Researcher: A valine on one of the target's helices, ringed by binder side chains, marks this site. The target is a glutathione transferase from Rhabditina, and the design is a 63-residue minibinder.

The target sequence is: MPSYKLTYFAVRGLAEPARLLFHLAGVPFEDERLTFGDGSWEKLKDKTPMGQMPVLNVDGFEIPQSAAITRYLARKFGFAGKTPEEEAWVDAVVDQFKDFFGEFRKLIIAQRAGKSVEEIEKLTKEVINPAVSSFFKILNGLLEKSKSGYLIGDSITFADLFIAEDMQSLKNFGFLNATEQPKIAAHLEKVYSHPKLKSYIASRPVTEI

The starting design is: MTRKEKVLKVLEEIKDMDFKNVEEFLKVLKERGLTEKDIKYLKRIFGAGQELISYVKKYLKNQ

The predicted pose of the binder on its target:
Amino acid sequence: MPSYKLTYFAVRGLAEPARLLFHLAGVPFEDERLTFGDGSWEKLKDKTPMGQMPVLNVDGFEIPQSAAITRYLARKFGFAGKTPEEEAWVDAVVDQFKDFFGEFRKLIIAQRAGKSVEEIEKLTKEVINPAVSSFFKILNGLLEKSKSGYLIGDSITFADLFIAEDMQSLKNFGFLNATEQPKIAAHLEKVYSHPKLKSYIASRPVTEI
Amino acid sequence: MTRKEKVLKVLEEIKDMDFKNVEEFLKVLKERGLTEKDIKYLKRIFGAGQELISYVKKYLKNQ
Repeated sequence: MPSYKLTYFAVRGLAEPARLLFHLAGVPFEDERLTFGDGSWEKLKDKTPMGQMPVLNVDGFEIPQSAAITRYLARKFGFAGKTPEEEAWVDAVVDQFKDFFGEFRKLIIAQRAGKSVEEIEKLTKEVINPAVSSFFKILNGLLEKSKSGYLIGDSITFADLFIAEDMQSLKNFGFLNATEQPKIAAHLEKVYSHPKLKSYIASRPVTEI
Repeated sequence: MTRKEKVLKVLEEIKDMDFKNVEEFLKVLKERGLTEKDIKYLKRIFGAGQELISYVKKYLKNQ
């Protein structure tokens, strides 16, 4: 069995789908969580393949990029879809997440920059709310067709892990609630109650993102 | 008064206070009359995390 080490900040963020996938597969790994702002990332950054986190180390071989890491693991562990067509759809959902995150991160950047309330309200109205609405429409369409309660096919895939973590973060920011989005909320609860995940999720550090 | 006006008024009232953590900060905001919907608005504007206090203080400094 390979030795696995996953390195990221001490938040769920882009690393959490991979962390969940290790637990889903029952595969041990070293979960390295760097404290933001203590200089540890600054010392490590130039040693990483692309100057970014997360990074997965597999017996000395390093893989960057959260979607690439999680897909690599999902293919090895059997959570990437059962057919080439399911694999394509799983990839499409993760690509939709990345497109959405590209819009949503504009809010996080503006908040960190201390932009005015008026600027953030305008950004939210003109960019964030439309992006959330469009993404929810896509997710609701997939869940409406789903017989399993998972996004693609009849069993959990890494697309479900990315979406569940993203939706938990949107819930924390006040963009998701069960009354307005019952199917999406039910999907989040289904993933979080999975027998292989629920113990880890209950014990993991609580973070907003 | 609008939700925005209510939230900003309370933030101005506490601008010189120090807080140990976000939980204490949010507790004080609620004691000063902010509802759960007001807190939701606050999080949408200033962020949802342990750094919420620093983002609020950065905003107030830039005024």

How do they meet?

Modeller: The structures and outcomes here are all computed, not measured. That valine is the target's Val117. Around it sit the binder's Lys4 and Leu8 from helix 1, Ile45 and Phe46 from helix 3, and Tyr59 from helix 4. Helix 3 and the following loop also reach a second target patch, around Phe173, Gly174, Phe175 and Glu208. Every residue we mention numbered above 100 is the target's, and the rest are the binder's.

Researcher: Each trial starts from the best design so far. Does changing lysine 58 to arginine leave binding intact?

Modeller: Yes, predicted binding is essentially untouched. Lys58, on helix 4, hydrogen bonds to the backbone of the target's Arg112 and rests against Ala113 and Gly114. Arginine loses that packing but keeps the charge and the hydrogen bond, which may be enough to break even. Lysine stays.

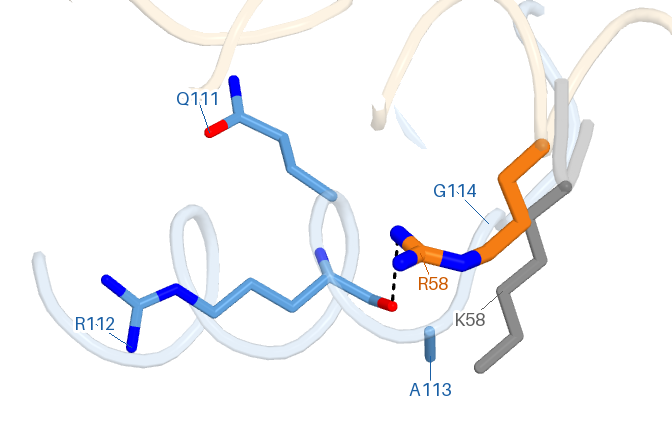
Lysine 58 to arginine near the target's Gln111, Arg112, Ala113 and Gly114, with the old side chain gray, the new one orange and target residues blue. These views use one predicted model apiece and draw its polar contacts as dashes; the text follows the consensus of the predictions, so the two can differ.

Researcher: Does glycine 47 to aspartate hurt binding?

Modeller: Yes, it is predicted to hurt badly. Gly47, in the loop after helix 3, only grazes the target's Gln111 and Phe173. The variant cannot be placed reliably on the target, so there are no new contacts to read. The loop may need glycine's small size or its unusual backbone freedom. The change is dropped.

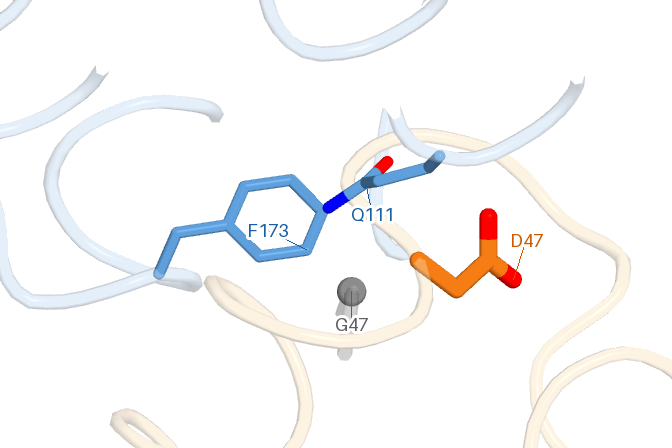
Glycine 47 to aspartate, with the target's Gln111 and Phe173.

Researcher: Is the arginine 44 to proline variant going to bind worse?

Modeller: Yes, worse in the prediction. Arg44, on helix 3, hydrogen bonds through its backbone to the target's Gln111, while its side chain bonds to the Gly174 backbone and lies against Phe175. Proline keeps the Gln111 and Phe175 contacts, and the binder's Lys43 now meets Phe173, but the Gly174 bond goes. That loss probably matters, and proline may also strain the helix. Arginine stays.

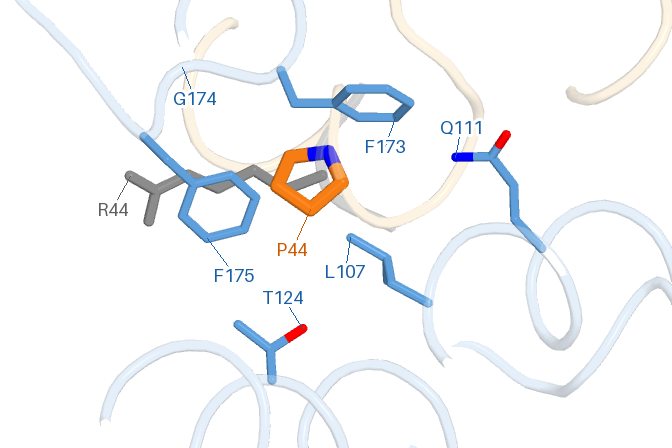
Arginine 44 to proline, with target residues including Gln111, Phe173, Gly174 and Phe175.

Researcher: With alanine 48 to asparagine, is binding stronger or weaker?

Modeller: Weaker, as modelled. Ala48, in the loop, nestles against the target's Phe173 and Glu208. Asparagine keeps Glu208 and adds a hydrogen bond to the Asn172 backbone, and the binder's Tyr55 gains contact with Gln111. But position 48 no longer meets Phe173, suggesting that a methyl group against that ring is worth more than the new polar bond. Alanine is kept.

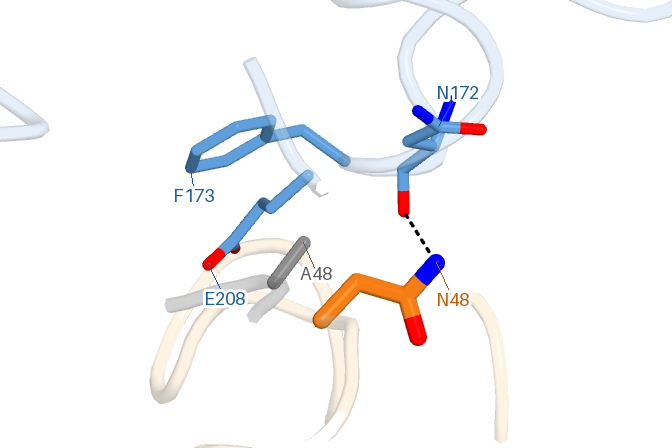
Alanine 48 to asparagine, with the target's Asn172, Phe173 and Glu208.

Researcher: How does lysine 58 to tyrosine rank against the best design so far?

Modeller: Below it in predicted binding. Tyrosine still touches the target's Gly114, but loses Ala113 and the hydrogen bond to the Arg112 backbone. Arginine keeps that bond and holds level, so a flexible donor seems to suit this stretch of backbone better than a rigid ring. The change is not kept.

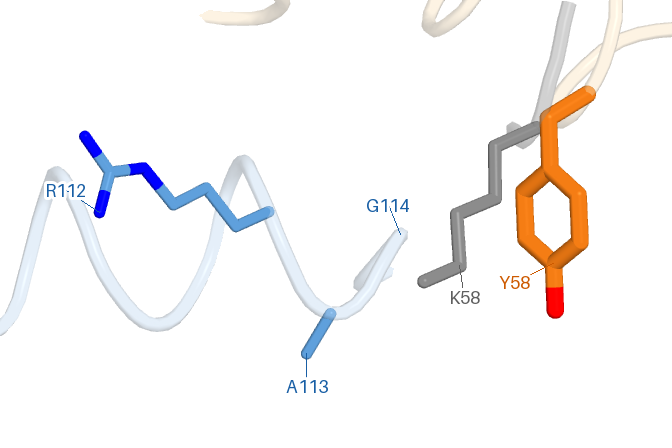
Lysine 58 to tyrosine, with the target's Arg112, Ala113 and Gly114.

Researcher: Is arginine 44 to tyrosine a favourable change?

Modeller: No, it is computed to be unfavourable. Arginine spans the target's Gln111, Gly174 and Phe175, whereas the tyrosine variant has no trustworthy modelled position, so its contacts cannot explain the result. Like proline, it may be unable to replace arginine's bond to the Gly174 backbone. Arg44 remains.

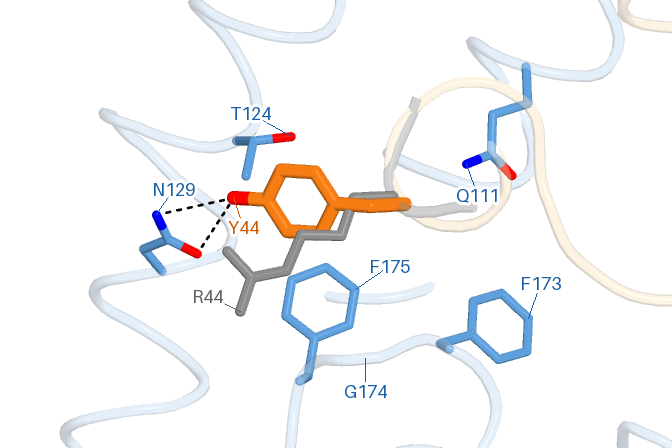
Arginine 44 to tyrosine, with target residues including Gln111, Gly174 and Phe175.

Researcher: Does lysine 43 to tryptophan leave binding intact?

Modeller: No, it impairs predicted binding. Lys43, on helix 3, only brushes the target's Gln111, Asn172 and Phe173. Tryptophan leans on Asn172 and makes a backbone hydrogen bond to Gln111. Those look like gains, so the contacts do not account for the decline. Lysine is retained.

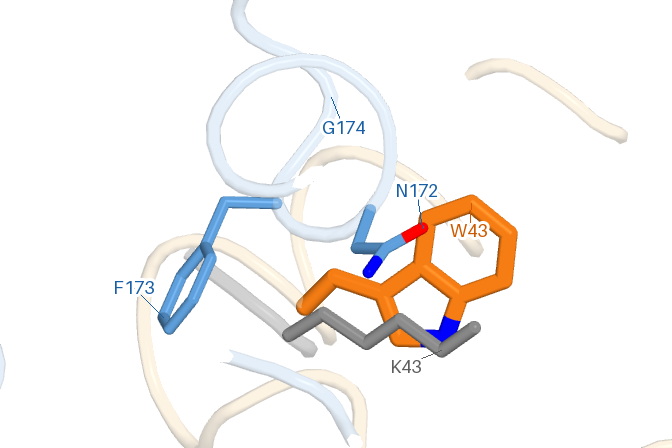
Lysine 43 to tryptophan, with the target's Asn172, Phe173 and Gly174.

Researcher: Does lysine 40 to asparagine hurt binding?

Modeller: No, it is predicted to help. Both residues sit against the target's Gly174 from helix 3, and the differences appear elsewhere. The binder's Lys43 settles on Phe173 and the Gly49 backbone hydrogen bonds to Glu208, while Lys58 loses its bond to the Arg112 backbone. The shorter, neutral side chain may let helix 3 and the loop seat better. Asn40 is carried forward.

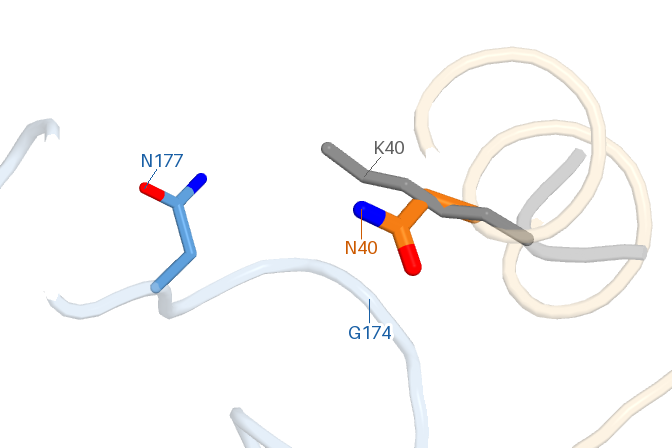
Lysine 40 to asparagine, with the target's Gly174 and Asn177.

Researcher: Is the alanine 48 to glutamate variant going to bind worse?

Modeller: Yes, far worse by prediction. Ala48 now fits against the target's Asn172 and Phe173, with its backbone bonded to Glu208. Glutamate keeps the Asn172 and Glu208 contacts but loses Phe173, as asparagine does. It also brings a negative charge near Glu208, which may add to the penalty. Alanine stays.

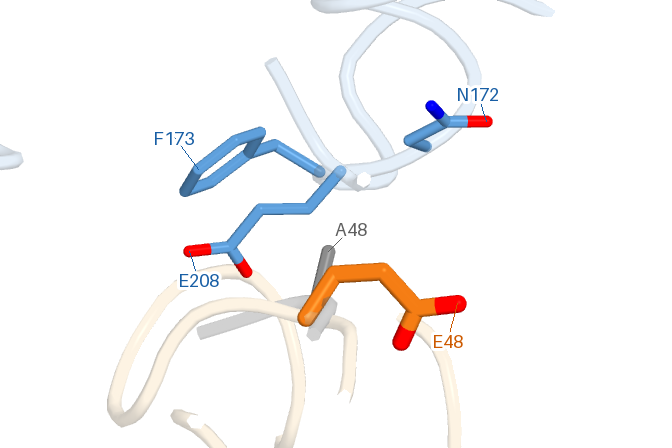
Alanine 48 to glutamate, with the target's Asn172, Phe173 and Glu208.

Researcher: With Asn40 in place, does lysine 58 to arginine make binding stronger or weaker?

Modeller: Stronger, as computed. In this design Lys58 has no lasting contact with the target, while arginine hydrogen bonds to the backbones of Gln111 and Arg112, a good match for its long reach and broad guanidinium group. In the starting design the same change merely preserves an existing bond. Here it restores a missing link, which probably explains the different outcome. Arg58 is carried forward with Asn40.

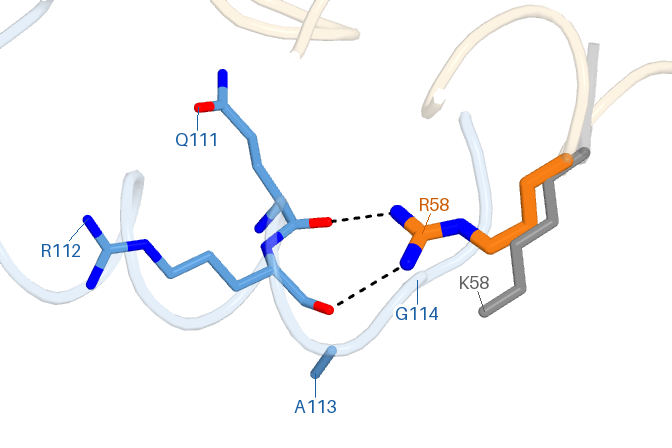
Lysine 58 to arginine, with the target's Gln111, Arg112, Ala113 and Gly114.

Researcher: Where does glutamate 51 to glutamine rank against the best design so far?

Modeller: Above it in predicted binding. Glu51, on helix 4, holds its negative charge close to the target's Glu208. Glutamine is similar in size but neutral, and forms no persistent contact. The gain therefore seems to come from relieving repulsion. Gln51 joins Asn40 and Arg58.

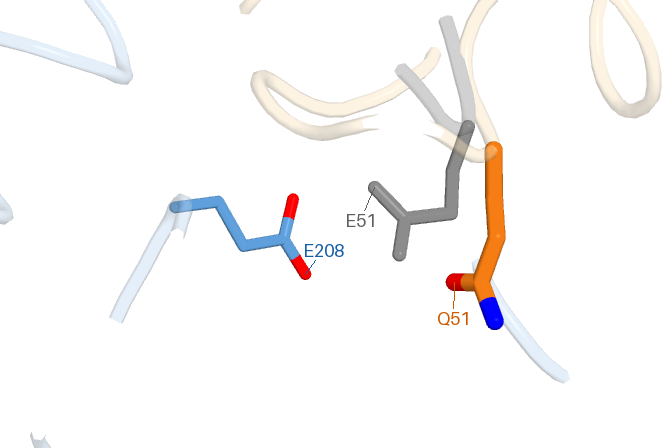
Glutamate 51 to glutamine, with the target's Glu208.

Researcher: Is tyrosine 59 to asparagine favourable for binding?

Modeller: No, the prediction is strongly unfavourable. Tyr59, on helix 4, lies against the target's Val117, whereas asparagine only skims the stretch from Gly114 to Val117. Elsewhere the binder's Arg44, Ile45 and Ala48 gain contacts, but Gly49 loses its bond to Glu208, and Tyr55 and Arg58 both lose Gln111. The large ring probably covers the nonpolar valine and helps hold helix 4 in place. Tyrosine stays.

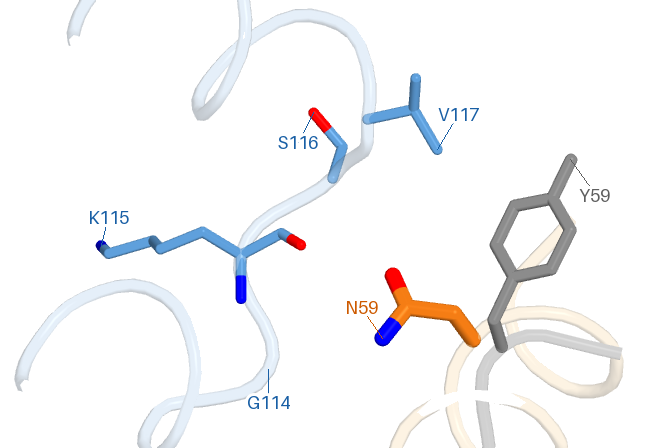
Tyrosine 59 to asparagine, with the target's Gly114, Lys115, Ser116 and Val117.

Researcher: Does glycine 47 to asparagine leave binding intact?

Modeller: No, it severely impairs modelled binding. Like glycine, asparagine hardly meets the target. However, the binder's Ala48 loses its backbone bond to Glu208, Lys43 comes off Phe173 and Lys4 no longer rests against Glu121, although Arg44 gains Phe173. Since neutral asparagine and charged aspartate both fare so poorly, crowding or altered loop shape is a likelier cause than charge. Glycine is kept.

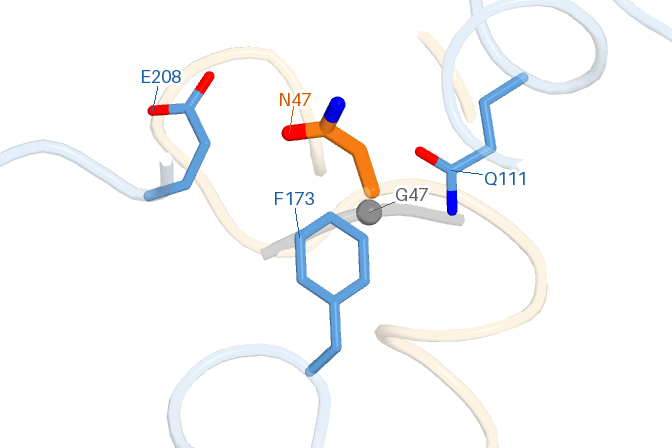
Glycine 47 to asparagine, with the target's Gln111, Phe173 and Glu208.

Researcher: Does isoleucine 45 to phenylalanine hurt binding?

Modeller: Yes, a large loss is predicted. Ile45, on helix 3, fits against the target's Val117 and Ile120. Phenylalanine keeps both and reaches Glu121, but the binder's neighbouring Phe46 loses Val117. The ring may be too bulky, displacing its neighbour despite being suitably hydrophobic. The change is dropped.

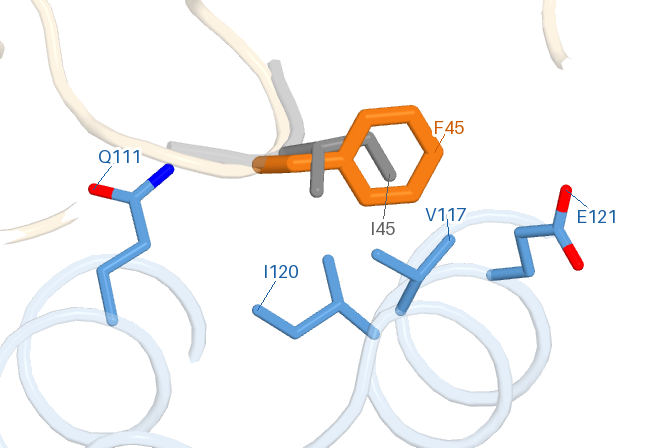
Isoleucine 45 to phenylalanine, with the target's Gln111, Val117, Ile120 and Glu121.

Researcher: Is the isoleucine 45 to glycine variant going to bind worse?

Modeller: Yes, it is expected to bind far worse. Glycine has no side chain to fill isoleucine's place against the target's Val117 and Ile120, and it tends to loosen helices. No dependable arrangement of the complex emerges, so the cause is uncertain, but together with phenylalanine this suggests a position sensitive to size and shape. Isoleucine stays.

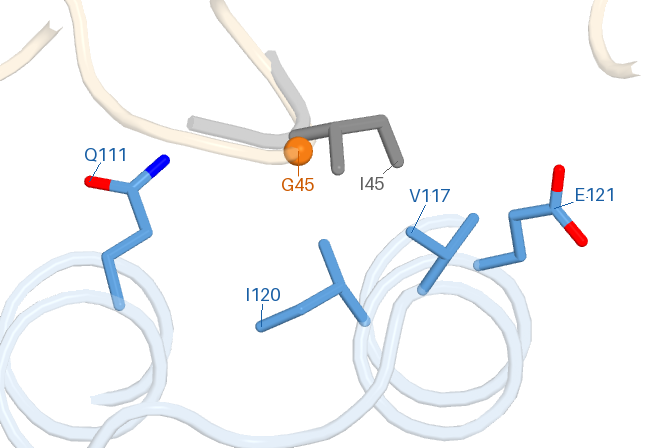
Isoleucine 45 to glycine, with the target's Gln111, Val117, Ile120 and Glu121.

Researcher: Which design is best overall?

Modeller: The one combining lysine 40 to asparagine, glutamate 51 to glutamine and lysine 58 to arginine. Its predicted binding is far better than the starting design's, and its interface is modelled with confidence.

Its sequence is: MTRKEKVLKVLEEIKDMDFKNVEEFLKVLKERGLTEKDINYLKRIFGAGQQLISYVKRYLKNQ

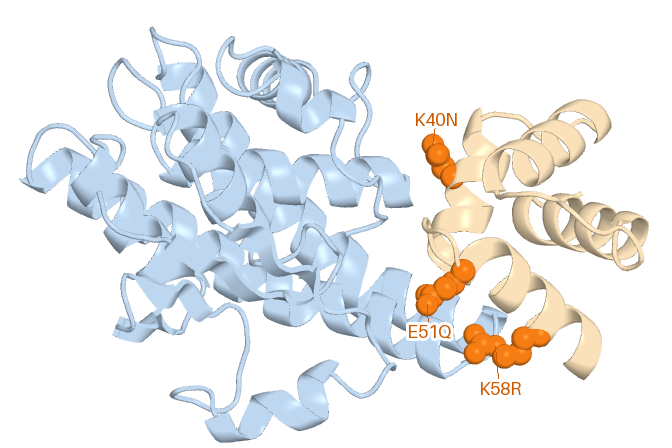
The whole final complex, with the target pale blue, the binder pale orange and the changed side chains Asn40, Gln51 and Arg58 as orange spheres.

Researcher: What does this target want from a binder?

Modeller: The predictions favour a close hydrophobic fit around the target's Val117 and Ile120, with a medium, branched side chain at binder position 45 and a large ring at 59, alongside Phe46. Next to these, the binder's Lys4 forms salt bridges with Glu118 and Glu121, and Tyr41 hydrogen bonds to Glu121, though no trial changes positions 4, 41 or 46.

They also favour long hydrogen bond donors facing the target's backbone, with Arg44 reaching Gly174 and, once Asn40 is present, Arg58 reaching Gln111 and Arg112. At the patch around Phe173 and Glu208, they prefer a short, neutral residue at 40, a compact loop of Gly47 and Ala48, and an uncharged residue at 51.

They disfavour negative charge near the target's Glu208, larger residues at 47 or 48, shrinking 45 or 59, proline at 44, and the aromatic replacements tried at 43, 44, 45 and 58.